The starting design was an antibody Fv, made of a heavy-chain (HC) and a light-chain (LC) variable domain, that sat against a largely helical face of a toxin from Yokenella regensburgei.

Target: MDAIFVELPPFERSRALYLSDERFRELQIVLLQNPHAGEVIQHTGGLRKLRFKDVMRGKGTHGGLRIIYYWWQQRMQFLLFTLYNKNEMTDLTKEQCQVLAQLLRQRVRGL

Starting design: VH: QVQLVQSGAEVKKPGASVKVSCKAFGYTFTLYNIHWVRQAPGQGLEWVGWIAPSSGKTNYAQKFQGRVTMTRDTSISTAYMELSRLRSDDTAVYYCAREDFINGGFGIWGQGTMVTVSS VL: DIQMTQSPSSVSASVGDRVTIACRASESINVELNWYQQRPGKAPQLLIYASSILQSGVPSRFSGSGSGTDFTLTINSLQPEDFATYYCQQSYSGKFTFGGGTKLEIK

Computed backbone of the complex, before any changes:
Amino acid sequence: MDAIFVELPPFERSRALYLSDERFRELQIVLLQNPHAGEVIQHTGGLRKLRFKDVMRGKGTHGGLRIIYYWWQQRMQFLLFTLYNKNEMTDLTKEQCQVLAQLLRQRVRGL
Amino acid sequence: QVQLVQSGAEVKKPGASVKVSCKAFGYTFTLYNIHWVRQAPGQGLEWVGWIAPSSGKTNYAQKFQGRVTMTRDTSISTAYMELSRLRSDDTAVYYCAREDFINGGFGIWGQGTMVTVSS
Amino acid sequence: DIQMTQSPSSVSASVGDRVTIACRASESINVELNWYQQRPGKAPQLLIYASSILQSGVPSRFSGSGSGTDFTLTINSLQPEDFATYYCQQSYSGKFTFGGGTKLEIK
Repeated sequence: MDAIFVELPPFERSRALYLSDERFRELQIVLLQNPHAGEVIQHTGGLRKLRFKDVMRGKGTHGGLRIIYYWWQQRMQFLLFTLYNKNEMTDLTKEQCQVLAQLLRQRVRGL
Repeated sequence: QVQLVQSGAEVKKPGASVKVSCKAFGYTFTLYNIHWVRQAPGQGLEWVGWIAPSSGKTNYAQKFQGRVTMTRDTSISTAYMELSRLRSDDTAVYYCAREDFINGGFGIWGQGTMVTVSS
Repeated sequence: DIQMTQSPSSVSASVGDRVTIACRASESINVELNWYQQRPGKAPQLLIYASSILQSGVPSRFSGSGSGTDFTLTINSLQPEDFATYYCQQSYSGKFTFGGGTKLEIK
């Protein structure tokens, strides 16, 4: 299927740390094959958390990546909100979820 | 404790280059972008650019494109900023700062490095 | 580049006063706006991120608000230690920018 990937600013900033262009293309393929692959994060308006292996950090010493995204089916768009390494963050804080939910609301409702 | 420690003050002549270092302590260096911000005497803050230590990717303010180079050595948890073809108006305190996750704010700053450019 | 305009450039106030500082972006930055305090001779310190969220350890007399292009920092019940210069900074674009600063002087 055809879809557009939109990187929100927190994703752009974190992508530089973790994802080569090749690995980012692999992430895009995973999402295209199953837009609902990530688990829904409650109280965010429908953001999803996908577990994805961190290839840039090498083997075995780190947990996988977490990709925070929204599948906007009406527009055929993946909104990519952020990503992080499990070793530094086990879960998003309430404040972080509030920031992400606000970004989603403005993006979706502003259309 | 989490901190950034910068190299000492520099005095340079116009046309020279300067390389300022920023060593990270108390956290995993490769997990956070490092920004450089300068402040001329009596003036406001000016963003110079950032480096992603894990990949080496950079982004520079347009004003500095072609004159600034940001690098890092992950084995010693150290970021560098090199500014070439120095002019007198490059005289400033140069700060490194760590970008916080998601919010993009700078929660940790180095102590600053005074760079003086005079003939 | 996104331009950030602060006003006023300076303000004089007394201990106990309420002070409001404005910051305007040249284009919408959603809520990706941070506030810093810089005391003379010191590095800046983060006060507020995401427009309105206080950094850990920041007193509750500081508050921020706004979205889009217009943002404010408010200090309720000004204290002597609040004498400093305040900067806003956008983190929306890949190229960050600071406002010109607001110097707060205690009468």

All structures and outcomes described here were computed, and none was tested experimentally. Numbering is sequential along each chain, and residues without an HC or LC label belong to the target.

Target R13 lay at the center of the interface, forming salt bridges with HC E99 and LC E32 and hydrogen bonds with the backbones of HC I102 and LC S91. In CDR-H3, HC F101 nestled against L83, Y84, M89 and L92, while HC I102 met T82, Q96, V99 and L100. CDR-H2 covered A16 and L17, CDR-H1 reached E88, and CDR-L1 ran alongside Q102, L103 and Q106.

The first design, HC F101L + HC I102L, was expected to hurt binding badly. It could not be placed reliably on the target. Leucine kept both positions hydrophobic, so the loss suggests that shape mattered: the flat ring beside Y84 and M89, the branching of isoleucine near V99 and L100, or both.

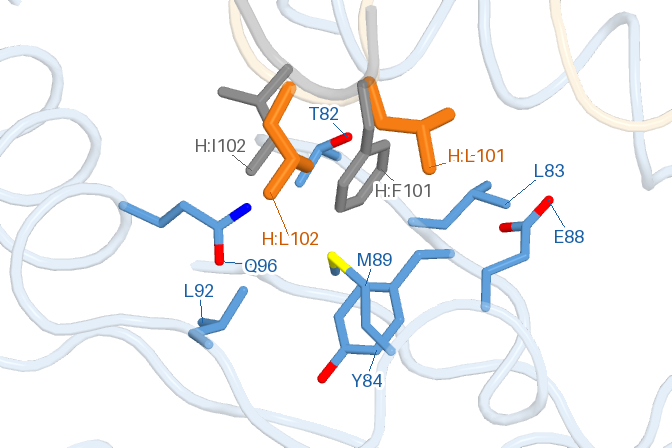
HC F101L + HC I102L near T82, Y84, M89 and Q96, with old side chains gray, new ones orange and target residues blue. Dashes in these pictures mark polar contacts in a single prediction; the text counts only contacts that most of the models share.

With HC S54R + LC V31L + LC G94D, the modelled interaction became much weaker. HC S54 had hydrogen-bonded to the L17 backbone, LC V31 had touched Q102, and LC G94 had lacked a steady partner. No dependable pose emerged, and this design alone could not show which substitution was responsible.

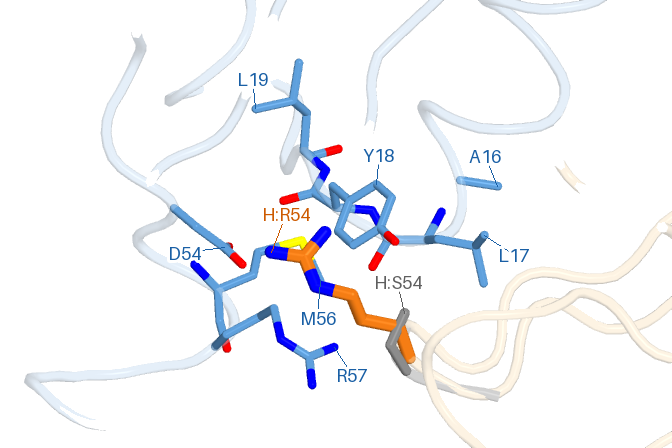
HC S54R laid onto the earlier pose, near L17, Y18 and R57.

HC A52Y + HC S55T + LC N30I also greatly weakened the modelled interaction, leaving the pose uncertain. The small HC A52 had fitted against A16 and L17, HC S55 had bonded to the A16 backbone, and LC N30 had touched Q106. Larger side chains may have crowded the close approach of CDR-H2.

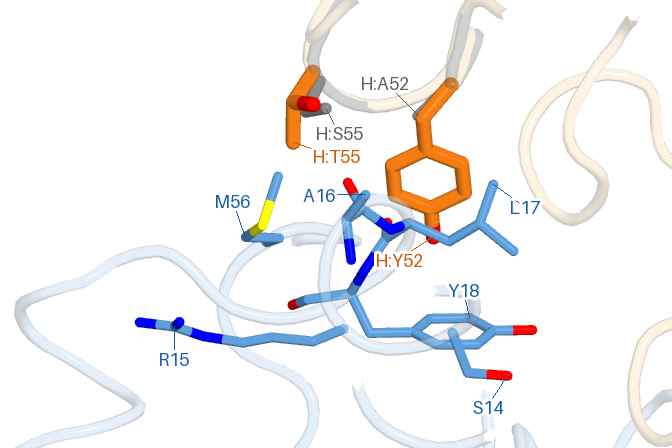
HC A52Y + HC S55T laid onto the earlier pose, beside A16 and L17.

HC T28S + HC E99H was expected to hurt severely. Serine retained a hydroxyl like the one that had bonded to E88, but histidine could not supply the negative charge that had paired with R13. Losing that salt bridge was a plausible cause, though there was no trustworthy pose to confirm it.

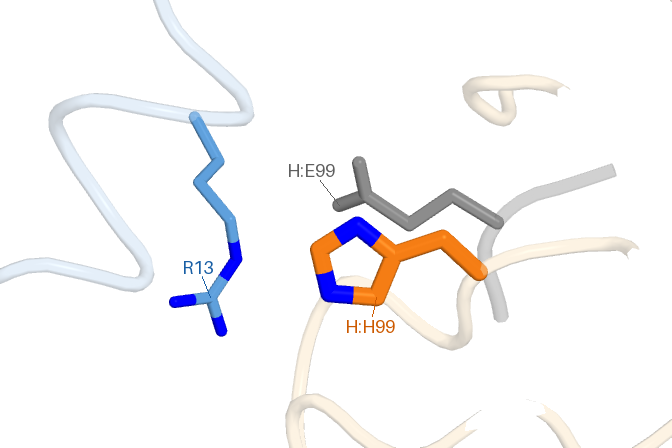
HC E99H beside target R13.

HC I102H + LC A50W left the modelled interaction about as strong as before. The histidine kept the backbone hydrogen bond to R13 but now lay among S14, L17, Y18 and M89, bonding to Y18. The tryptophan covered Q96, V99 and L100, where alanine had reached only V99, and so took over much of the isoleucine's former surface. Gains and losses, including the broken salt bridge from LC E32 to R13, apparently cancelled. The starting design remained the incumbent.

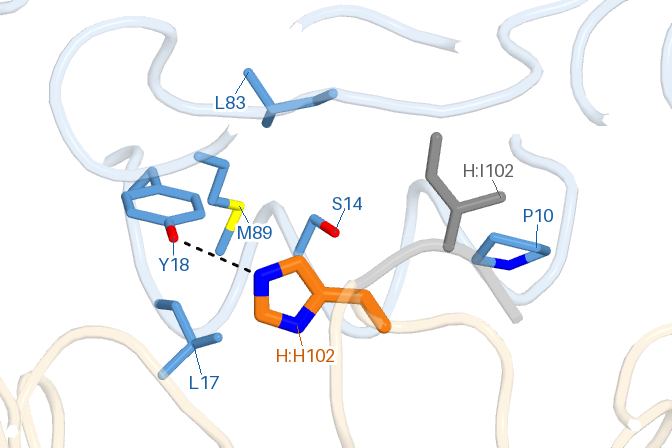
HC I102H among S14, L17, Y18 and M89, with the old binder laid onto the new pose.

A far weaker modelled interaction followed from HC S54E + LC Y92T. The original residues had bonded to the L17 backbone and leaned against P9, respectively, and their replacements could not be located with confidence. Threonine offers proline less surface than an aromatic ring does, and the added negative charge may also have been unwelcome.

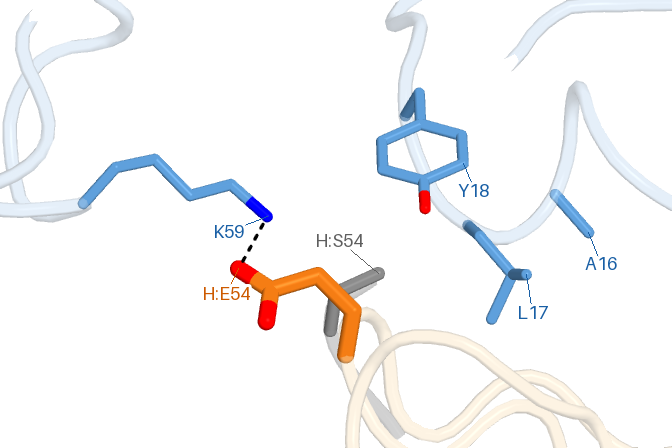
HC S54E near A16, L17, Y18 and K59.

With HC S54R + LC V31L, the modelled interaction became much stronger, and this design became the incumbent. The pose shifted. In place of serine's bond to the L17 backbone, the long arginine lay against Y18 and formed a salt bridge with E88, which also gained a hydrogen bond from HC T30. The leucine contacted Q106 and R107 instead of Q102. Meanwhile, HC N33 lost its bond to the R13 backbone.

The same pair had fared poorly alongside LC G94D, which singled out that substitution as the damaging one. Even without a steady target contact, the glycine may have provided room or backbone flexibility that aspartate could not.

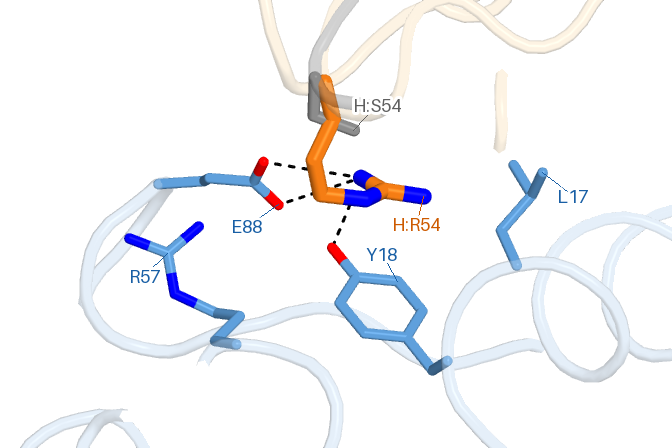
HC S54R near Y18 and E88, with the old binder laid onto the new pose.

Added to this incumbent, HC N33Y + HC N103T + LC N30D was expected to help, and all three were carried forward. Where asparagine had only grazed L17, HC Y33 rested against R13 and L17 and restored the hydrogen bond to the R13 backbone. LC D30 gave a previously idle position a salt bridge with R107. HC T103, like its predecessor, merely brushed P10 and V99. The contacts pointed to the tyrosine and aspartate, although neither was tested alone.

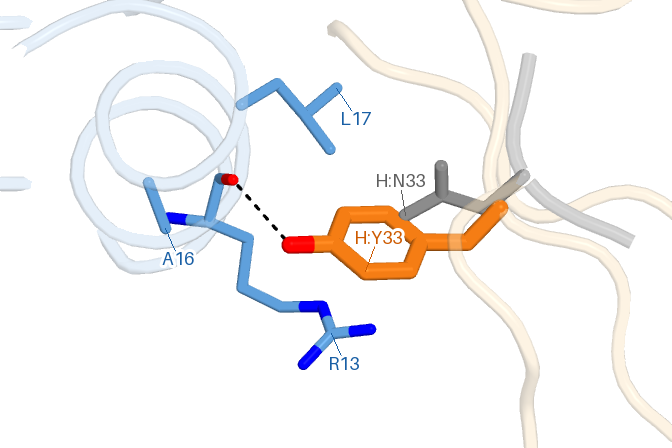
HC N33Y beside R13, A16 and L17.

HC T28D + HC Y33F + HC F101I made the modelled interaction far weaker than the incumbent's, with no reliable pose. Each substitution carried a possible cost. Aspartate put a negative charge where threonine had contacted the acidic E88, phenylalanine lacked the hydroxyl that probably bonded to the R13 backbone, and isoleucine removed the ring lying against T82, Y84 and M89.

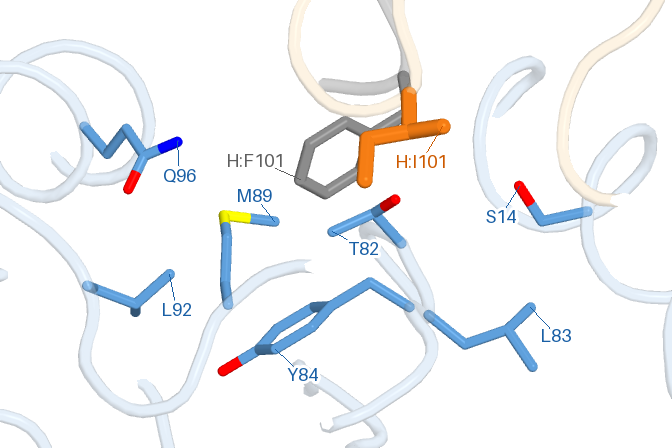
HC F101I near T82, Y84 and M89.

The design with HC Y33P + LC L31F + LC Y92A was expected to hurt binding greatly. Proline still touched R13 but gave up the hydrogen bond and the L17 contact. LC F31 added R107 to its Q106 contact, while position LC 92 remained marginal near P9. Loss of the heavy-chain tyrosine seemed the likeliest explanation, especially as HC R54 also let go of L17.

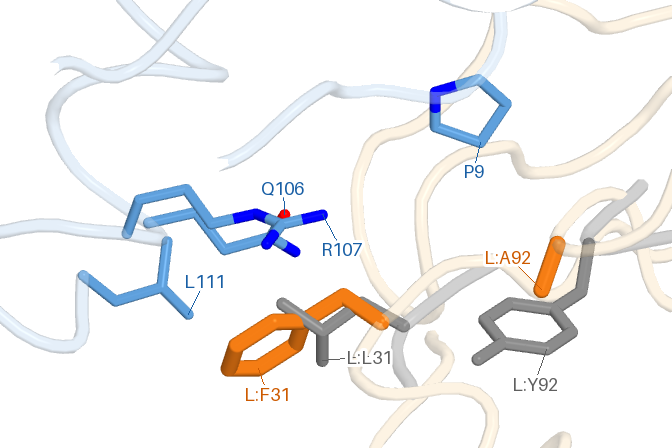
LC L31F + LC Y92A with P9, Q106 and R107.

After HC L31R + HC W50D + HC E99Y, the modelled interaction weakened sharply. HC R31 kept M89 but traded Y84 for contact with E88 and a bond to its backbone, while HC T28 and HC T30 lost their bonds to E88. The salt bridge to R13 moved from HC 99 to HC 50, with the new tyrosine alongside R13. Keeping an acid and a ring near that arginine was evidently not enough.

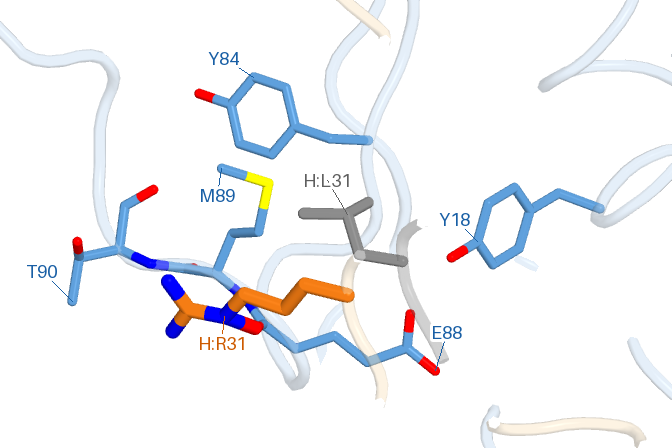
HC L31R near Y84, E88 and M89.

LC L31P + LC I53E + LC F96W was expected to do substantial harm, and its placement was unresolved. The replaced residues had contacted Q106, the Q102, L103 and Q106 patch, and R13, respectively. Glutamate may have been ill suited to lying against the nonpolar L103, though a loop distorted by proline or crowding by tryptophan was also possible.

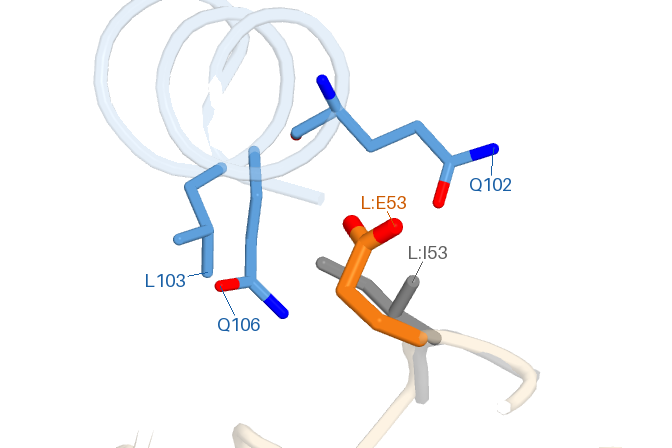
LC I53E laid onto the earlier pose, facing Q102, L103 and Q106.

For LC L31W + LC L54W, the modelled interaction was again much weaker, and no convincing pose was found. LC L31 had rested on Q106, whereas LC L54 had no consistent target contact. Tryptophan may have been too bulky at the former site or disturbed CDR-L2 at the latter.

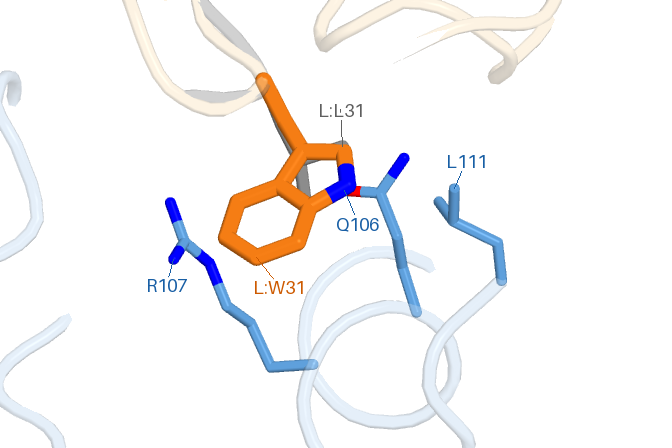
LC L31W laid onto the earlier pose, near Q106, R107 and L111.

HC T28R + HC E99Y was expected to hurt markedly. It replaced both the threonine bonded to the E88 backbone and the glutamate paired with R13, and the new contacts could not be established. Every design that replaced HC E99 had fared badly, suggesting that its charge mattered, although other substitutions always accompanied the change.

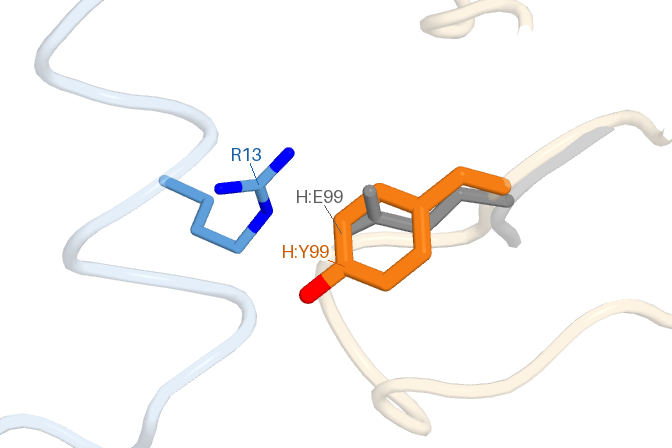
HC E99Y laid onto the earlier pose, beside R13.

HC L31K + HC Y33D + LC Y49F produced a much weaker modelled interaction. Lysine, like arginine before it, exchanged Y84 for E88 as HC T28 lost its hold there. Aspartate formed a salt bridge with R13 but surrendered tyrosine's packing and backbone bond, and LC F49 kept V99 while losing L103. The new polar contacts apparently did not repay those losses.

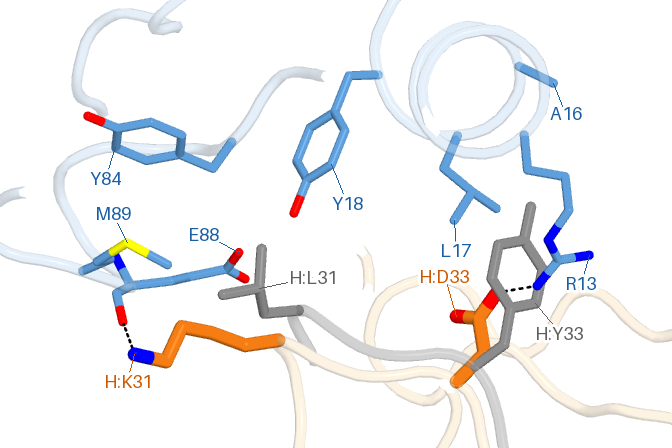
HC L31K + HC Y33D with R13, L17, Y84 and E88.

The best design overall therefore carried HC N33Y + HC S54R + HC N103T + LC N30D + LC V31L, and its modelled interaction was far stronger than that of the starting design.

Final design: VH: QVQLVQSGAEVKKPGASVKVSCKAFGYTFTLYYIHWVRQAPGQGLEWVGWIAPRSGKTNYAQKFQGRVTMTRDTSISTAYMELSRLRSDDTAVYYCAREDFITGGFGIWGQGTMVTVSS VL: DIQMTQSPSSVSASVGDRVTIACRASESIDLELNWYQQRPGKAPQLLIYASSILQSGVPSRFSGSGSGTDFTLTINSLQPEDFATYYCQQSYSGKFTFGGGTKLEIK

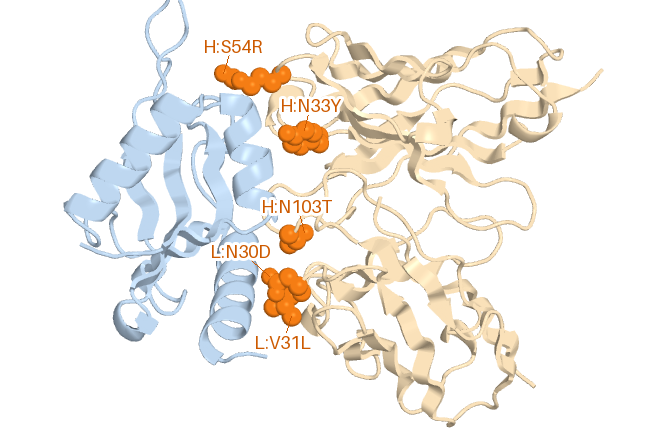
The final complex, with the target pale blue, the binder pale orange and side chains that differ from the start as orange spheres.

The predictions favored a binder that surrounded R13 with an acid at HC 99 and aromatic rings at HC 33, HC 50 and LC 96, with tyrosine at HC 33 also bonding to the target backbone. They favored complementary charges on either side: arginine at HC 54 for E88, supported by threonines at HC 28 and HC 30, and acids at LC 30 and LC 32 for R107. Nonpolar side chains completed the fit, with HC L31 and HC F101 against Y84 and M89, and HC I102, LC L31 and LC I53 along the helix from Q96 to Q106.

Because substitutions came in groups, most warnings were tentative. The predictions disfavored designs that removed the HC 99 acid or the HC 101 ring, replaced the HC 33 tyrosine, put a positive charge at HC 31, or brought large rings to HC 52 or LC 31. The clearest warning was against aspartate at LC 94, a position that had made no steady contact with the target.